# Fitting a nanobody to the toxin CcdB

This site on the Sphingomonadaceae toxin CcdB posed a problem of mixed chemistry: a binder had to cover aliphatic side chains and prolines while accommodating the arginines, glutamates and polar loops around them. All structures and binding changes here were computational predictions, with nothing measured in the lab.

Target sequence: MPQFDVHRLARSSGLVVDCQSDLLSHIDSRFVVPLVRRGEAPPPARRLNPSFTIEGEEYVMLTQTAAAVRRSELGPVVGSMAHRSLDITSAIDVLIGGV

Starting nanobody: QVQLQESGGGLVQAGGSLRLSCAASGRSFIILMMGWFRQAPGKEREFVATIFWGGGETYYTDSVKGRFTISRDNAKNTVYLQMNSLKPDDTAVYYCAAIVLERTSSGSPFLAYYWGQGTQVTVSS

The predicted pose of the binder on its target:
């Protein structure tokens, strides 16, 4: 499963972006970050909470709520944010490194 | 499954105060984020306040800054919204929302998003 695919959750109506490296696809867990509709998200912190358009709707990446889940808890792919890979990795870097 | 139960809504005069509570209950979960949203008649639901559970970081919409305070009680899995200096424009149904990490019966972690049923807040002039 490609890095930066956007999945619908298997047990919830929410979306996540899969940030797990393709080099680590053999591990059963996936490092994912919740995506929340703009109207249902807190004000985004500039670099920490980038926004993406998915299926015509704007979503905010809530990097502060990142988690690891099993692959089986990821539902259908609804898009890919691979073209925004630098924004996503920058957000994660802000969370873990401050820069 | 996790359930969110709001309480504390009601009718209050302008300038008054209310305190909303939202308790999360269920089996084998941890809260990542909880927050409050509101929907006035004829309008879209809007963000009010949120608190991230790890570090306790809080965010507010501009119209409530200085008047509303979000807080939490970790032991009770409960978020609060203290609403002071209430205005008629604060009239809405207030919804609790949460992002949680749960475990299946076999122990596998998964993410889930929950919404409460809402509690009415009415501010009379």
């Amino acid at each position: 499963m490609p890095q930066f695919d956007v999945h619908r959750l298997a047990r919830s109506s929410g979306l996540v972006v899969d940030c797990q490296s393709d080099l680590l696809s053999h591990i059963d867990s996936r490092f994912v970050v919740p995506l929340v509709r703009r109207g249902e998200a807190p004000p985004p912190a500039r670099r920490l909470n980038p926004s993406f358009t998915i299926e015509g709707e704007e979503y905010v990446m809530l990097t502060q709520t990142a988690a690891a889940v099993r692959r089986s808890e990821l539902g259908p792919v609804v898009g890919s944010m691979a073209h925004r890979s630098l924004d996503i990795t920058s957000a994660i870097d802000v969370l873990i490194g401050g820069v | 499954q996790v359930q969110l139960q709001e309480s504390g809504g009601g009718l209050v005069q302008a300038g008054g105060s209310l305190r909303l509570s939202c308790a999360a209950s269920g089996r084998s979960f941890i809260i990542l984020m909880m927050g409050w949203f509101r929907q006035a008649p004829g309008k879209e639901r809007e963000f009010v306040a949120t608190i991230f559970w790890g570090g306790g970081e809080t965010y507010y919409t501009d119209s409530v800054k200085g008047r509303f305070t979000i807080s939490r009680d970790n032991a009770k899995n409960t978020v609060y919204l203290q609403m002071n200096s209430l205005k008629p424009d604060d009239t809405a149904v207030y919804y609790c929302a949460a992002i949680v990490l749960e475990r299946t019966s076999s122990g596998s972690p998964f993410l889930a998003y929950y919404w409460g049923q809402g509690t009415q807040v009415t501010v009379s002039s």

Numbering runs sequentially along each chain, without an antibody scheme. Each trial mutated the best nanobody so far, called the template, and was compared with it.

## The loops facing the target's strands

Trial 1, F110L+L111I in CDR3, ranked far lower. F110 had lain against target R11 and E73, and L111 against target L9, P34, A67 and V69. The variant had no reliable pose, so its contacts could not show which mutation mattered.

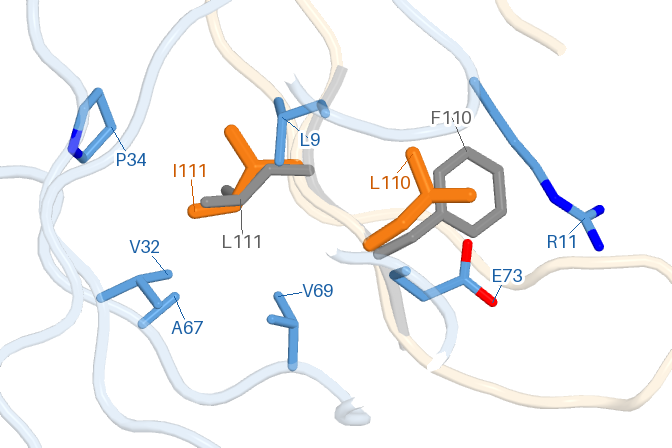
F110L+L111I near target L9, R11, P34 and E73, with old side chains gray, new ones orange and target residues blue. Dashes in these pictures mark polar contacts in a single prediction; the discussion ignores those that don't recur across predictions.

Trial 2, L32K in CDR1, gave a predicted gain and became the template. Lysine kept leucine's packing on target T65 and added a hydrogen bond to the backbone of target A66. Its long stem and terminal amine probably suited a spot offering both carbon surface and a backbone acceptor. In CDR3, L101 also gained contact with target A67, and P109 with target V69 and R70.

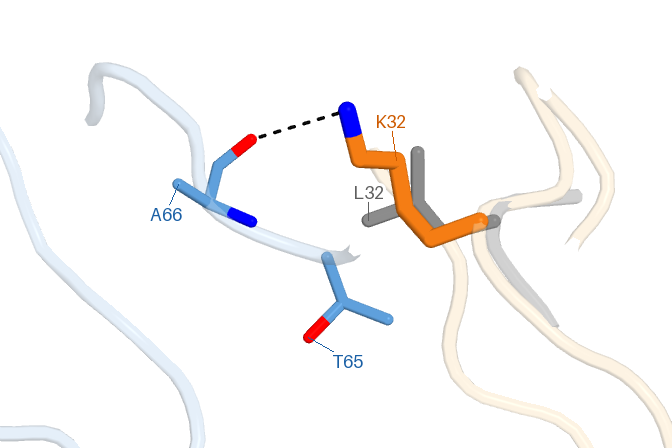
L32K beside target T65 and A66.

Trial 3, E57S+S108E, scored below the template. In CDR2, E57 had only grazed target Q64, and serine made no lasting contact. In CDR3, E108 added a salt bridge to target R70, but neighbouring P109 lost its packing on target V69 and its backbone hydrogen bond with R70. An exposed ion pair may not have repaid those losses, though E57S could also have contributed.

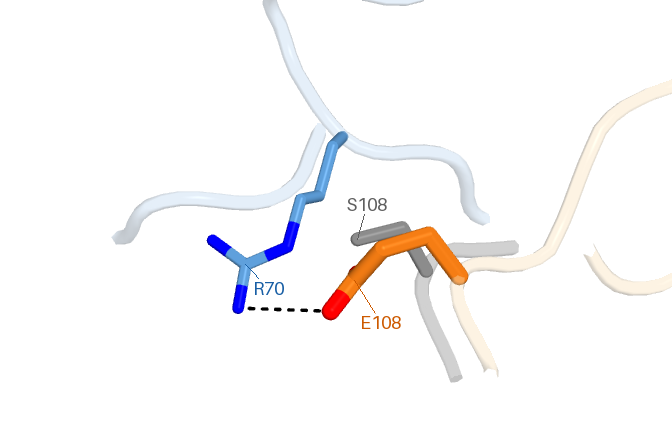
S108E beside target R70.

With L111F+Y113F in trial 4, predicted binding was improved, and both CDR3 mutations were carried forward. F111 retained leucine's partners, reached target V32, T65 and A66, and made a backbone hydrogen bond to target S12. F113 gave up tyrosine's hydrogen bonds to target S12 and L15, kept target L9 and G14, and added P34 and V36. Broad nonpolar rings plausibly covered this aliphatic patch better, although their separate contributions were unresolved.

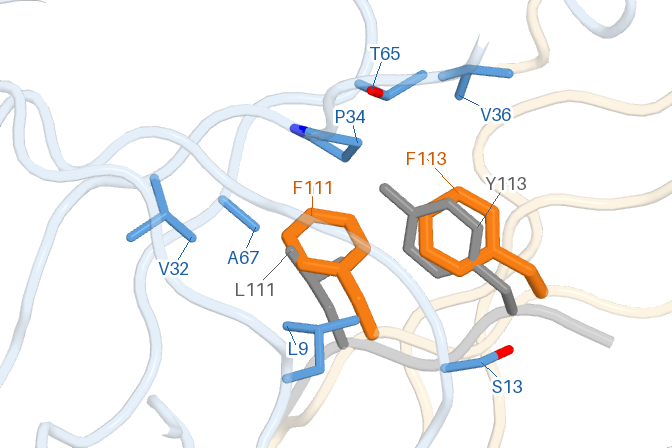
L111F+Y113F among target L9, V32, P34, V36, T65 and A67.

Trial 5 tested F110L alone and produced a large predicted loss. Leucine still touched target E73 but no longer R11, and neighbouring F111 lost target V69. A short, branched side chain apparently could not fill the space. This mutation might therefore have been enough to explain trial 1.

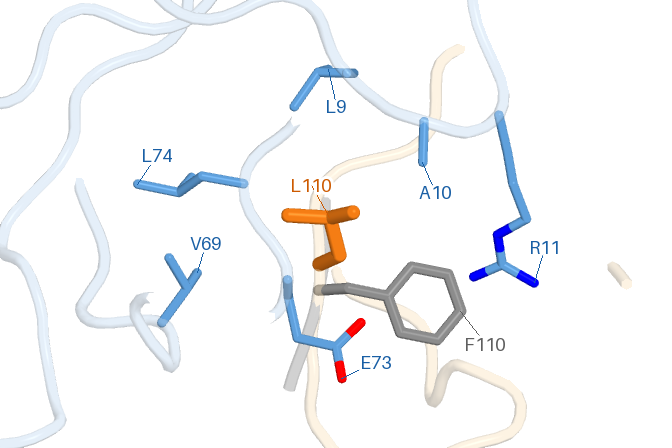
F110L near target R11, V69 and E73.

## CDR2 and the target's proline loop

The trial 6 variant, F52L+F110Y, was expected to be a weaker binder. In CDR2, F52 had covered target P42, Q64 and T65, whereas leucine touched only Q64. Y110 kept target R11 and E73, with no new hydrogen bond from its hydroxyl. Either the reduced packing or an unsatisfied polar group could have been the cost.

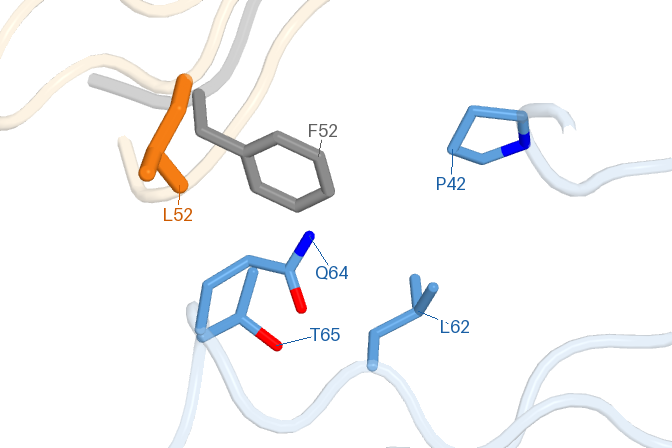
F52L near target P42, Q64 and T65.

Trial 7, F52L+Y59L, ranked higher and became the template. L52 again touched only target Q64, while position 59 exchanged target P42 for P43. Binder M33 gained target Q64 and T65, and framework F37 gained target A41. Smaller CDR2 side chains may have let their neighbours settle closer. Since trial 6 shared F52L, its effect probably depended on, or was outweighed by, the accompanying mutation.

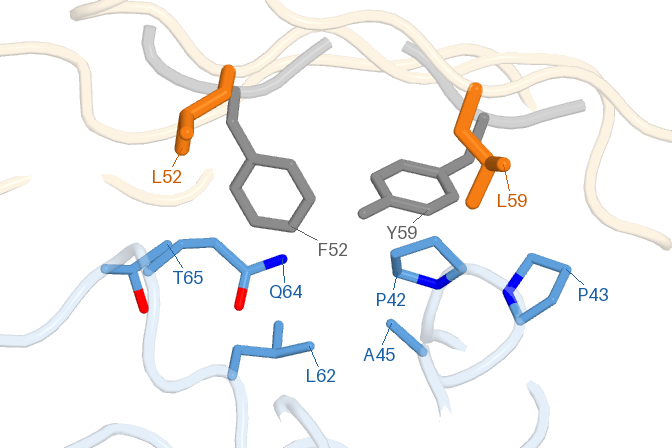
F52L+Y59L beside target P42, P43, Q64 and T65.

## CDR1 and the flanks of CDR3

Trial 8, M33S+L101M, scored far below the template. M33 had rested on target Q64 and T65, and L101 on target A67. No trustworthy complex emerged. Serine would have removed much of methionine's packing surface, but the blame could not be divided.

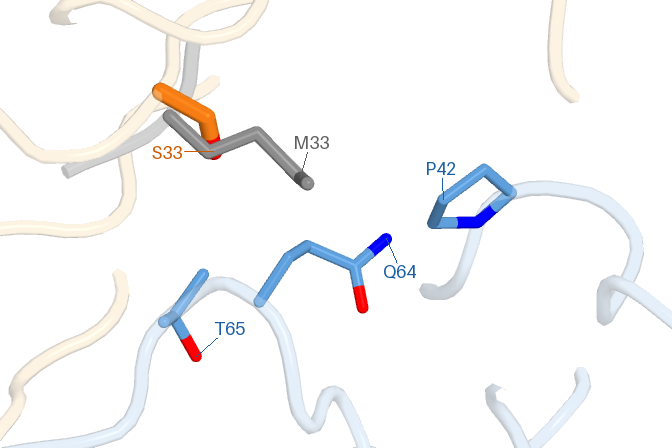
M33S near target P42, Q64 and T65, with the variant laid onto the earlier design's pose.

In trial 9, P109R reduced predicted binding. Proline had only brushed target A68, V69 and E73, while arginine hydrogen-bonded to the A68 backbone. That new bond did not explain the result. Proline's rigidity may have helped shape CDR3, or the positive charge may have sat poorly near target R70.

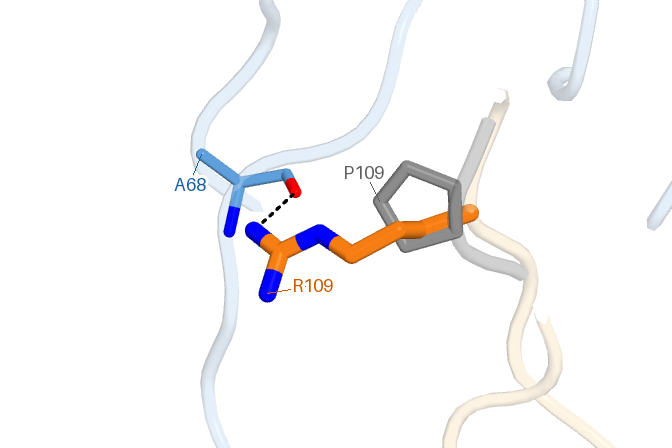
P109R beside target A68.

Trial 10, K32T+F113M, brought a large predicted loss. The model could not place the variant with confidence. Threonine was probably too short for lysine's bond to target A66, and methionine lacked the ring that had covered target L9, G14, P34 and V36. Either could have mattered.

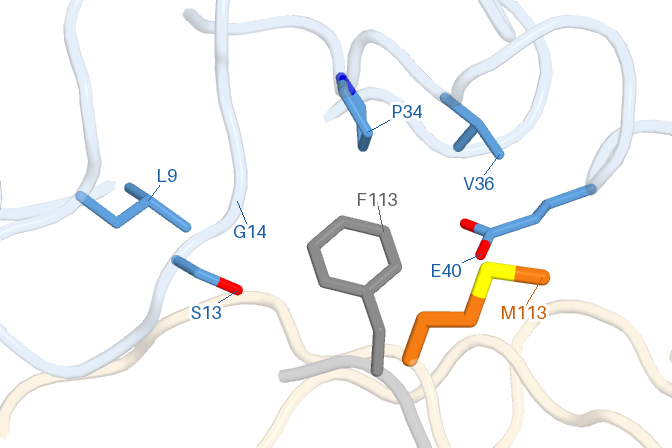
F113M near target L9, G14, P34 and V36.

L101G, in trial 11, ranked far lower. Leucine had packed on target A67, and the glycine variant had no dependable pose. Losing that nonpolar contact while loosening the CDR3 backbone was a plausible cause.

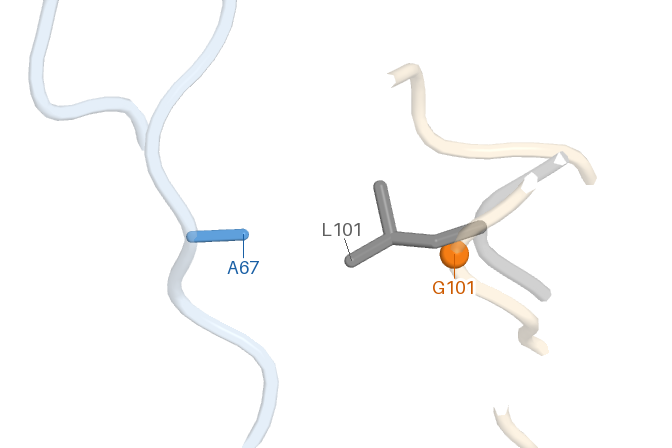
L101G beside target A67.

Trial 12, T104Y, was expected to bind more weakly. Both threonine and tyrosine packed on target R11. Aromatic rings can stack well on arginine, but this one gained no new partner, and the contacts left the decline unexplained.

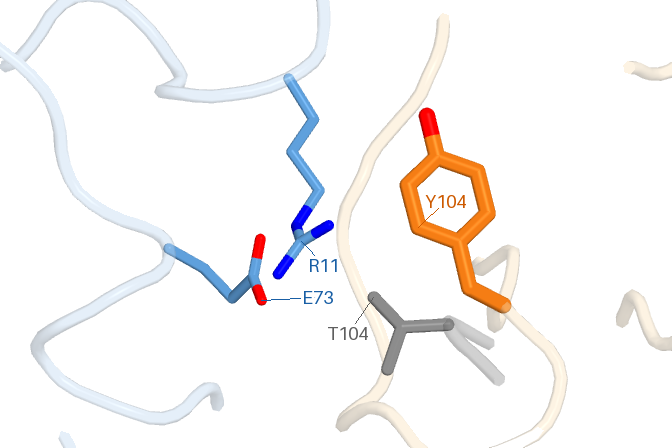
T104Y near target R11 and E73.

## CDR3 around the aliphatic patch

Trial 13, F110M, left predicted binding about unchanged, and the template kept F110. Methionine lost target R11 but retained E73 and reached target L9, V69 and L74. Binder T104 and S106 gained hydrogen bonds to E73, while F111 lost its bond to target S12. Leucine had also lost R11, so methionine's longer, flexible chain probably compensated by reaching nonpolar surface that leucine had missed.

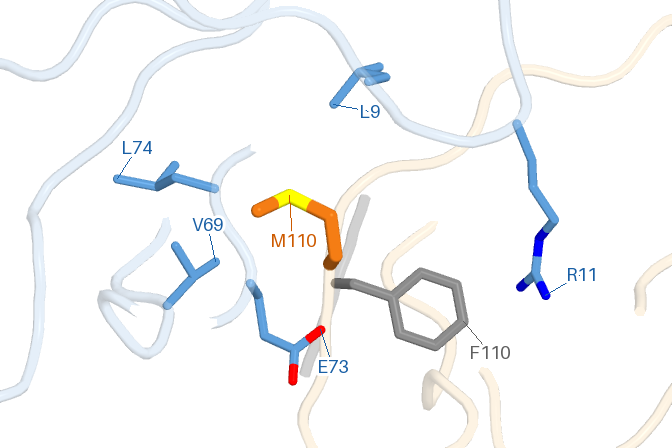
F110M among target L9, R11, V69, E73 and L74.

With F111V in trial 14, predicted binding was sharply reduced. Valine kept only target L9, giving up V32, P34, T65, A66, A67 and the backbone bond to S12. A small, beta-branched residue seemed unable to span the patch, which was also consistent with the isoleucine variant in trial 1.

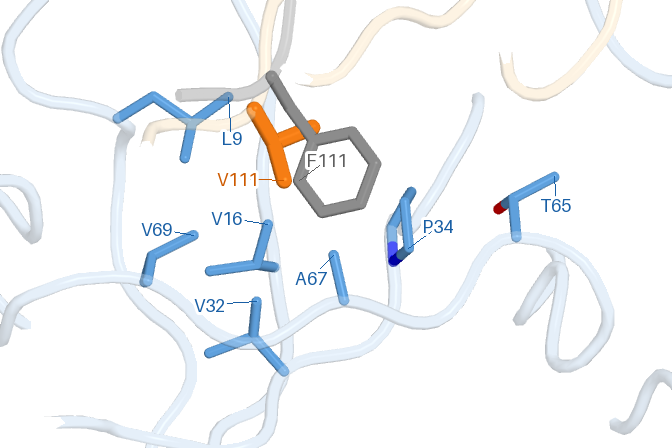
F111V among target L9, V32, P34, T65 and A67.

Trial 15, L52K+F113W, scored far below the template. Lysine barely reached target Q64, where leucine had packed. Tryptophan retained target L9, P34 and V36 but lost G14. A charge at 52 or an oversized ring at 113 could have been responsible.

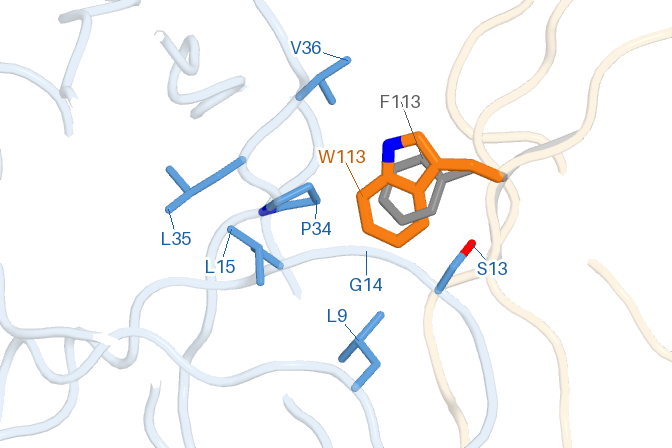
F113W near target L9, G14, P34 and V36.

Trial 16, S108P, gave a large predicted loss. In this template, serine hydrogen-bonded to target E73. Proline packed on target R70 and E73 but could not donate that bond, and binder T104 lost target R11. Proline may also have distorted the loop by sitting directly before P109.

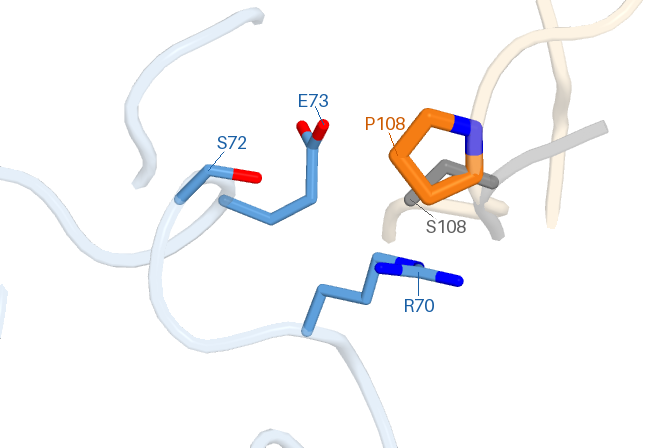
S108P near target R70, S72 and E73.

In trial 17, T104W+F113M ranked far lower. Tryptophan only skimmed target R11, where threonine had packed. M113 kept target V36 and reached E40 but left L9, G14 and P34. That retreat from the aliphatic patch was a likely cost, although trial 12 suggested that a ring at 104 was unwelcome too.

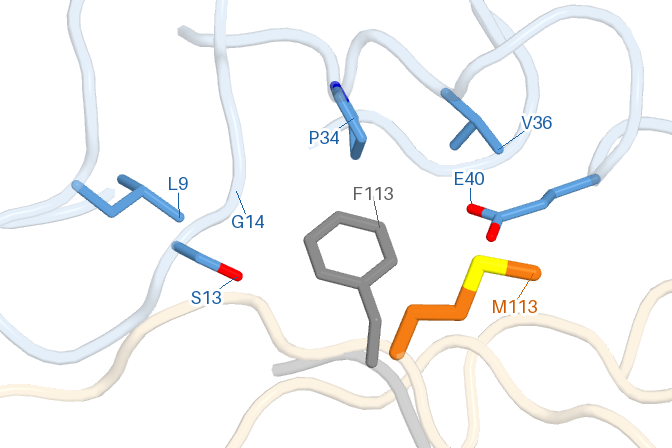
F113M near target L9, P34, V36 and E40.

## CDR1 and CDR2 together

Trial 18, K32L+L59Y, restored two starting residues and scored far below the template. L32 kept target T65 but lost the hydrogen bond to A66. Y59 made only glancing contacts with target P42, L48 and Q64, in place of leucine's packing on P43. In CDR3, F111 lost target A66 and F113 lost target V36. The result agreed with trials 2 and 7 without separating the two positions.

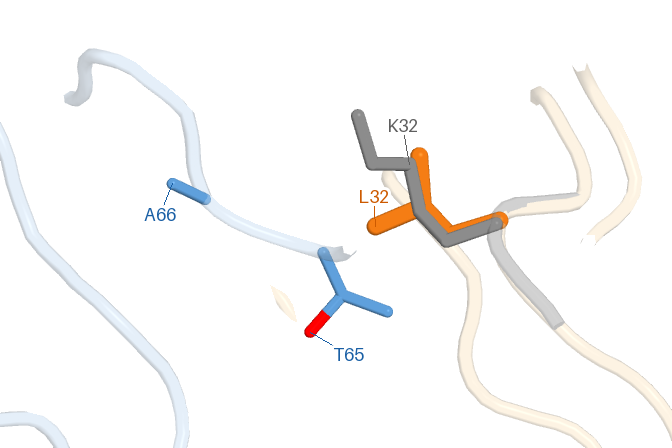
K32L beside target T65 and A66.

## The whole interface

The best design came from trial 7 and carried L32K+F52L+Y59L+L111F+Y113F. It ranked far higher than the starting nanobody and had a confidently modelled interface.

Final nanobody: QVQLQESGGGLVQAGGSLRLSCAASGRSFIIKMMGWFRQAPGKEREFVATILWGGGETLYTDSVKGRFTISRDNAKNTVYLQMNSLKPDDTAVYYCAAIVLERTSSGSPFFAFYWGQGTQVTVSS

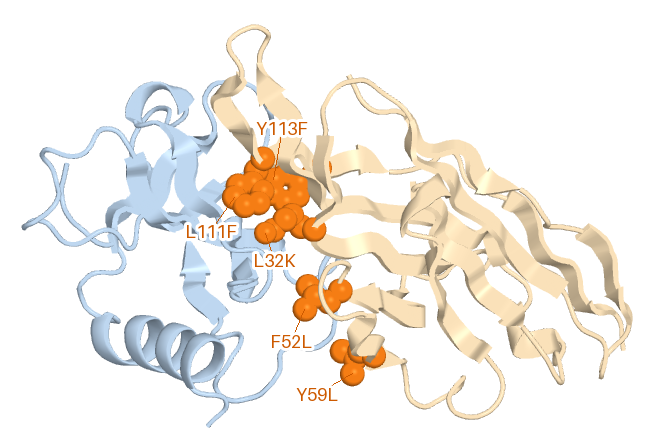
The final complex, with the target pale blue, the binder pale orange and side chains that differ from the start as orange spheres.

The predictions favored broad nonpolar coverage of target L9, V32, P34 and V36, best supplied by phenylalanines at binder positions 111 and 113. Position 110 needed reach, from phenylalanine or methionine, and leucine at 101 suited target A67. Useful polar contacts came from K32 to the target A66 backbone and, apparently, from S108 to target E73. Paired leucines at 52 and 59 suited target Q64 and P43, with binder M33 alongside and framework F37, F47 and W115 covering target E40 to P43.

The predictions disfavored leucine at 110, valine at 111, glycine at 101, tyrosine at 104, proline at 108 and arginine at 109. Methionine or tryptophan at 113 also looked unpromising, though only tested alongside other mutations. New salt bridges and hydrogen bonds did not guarantee a predicted gain, and were most promising where the surrounding packing was preserved.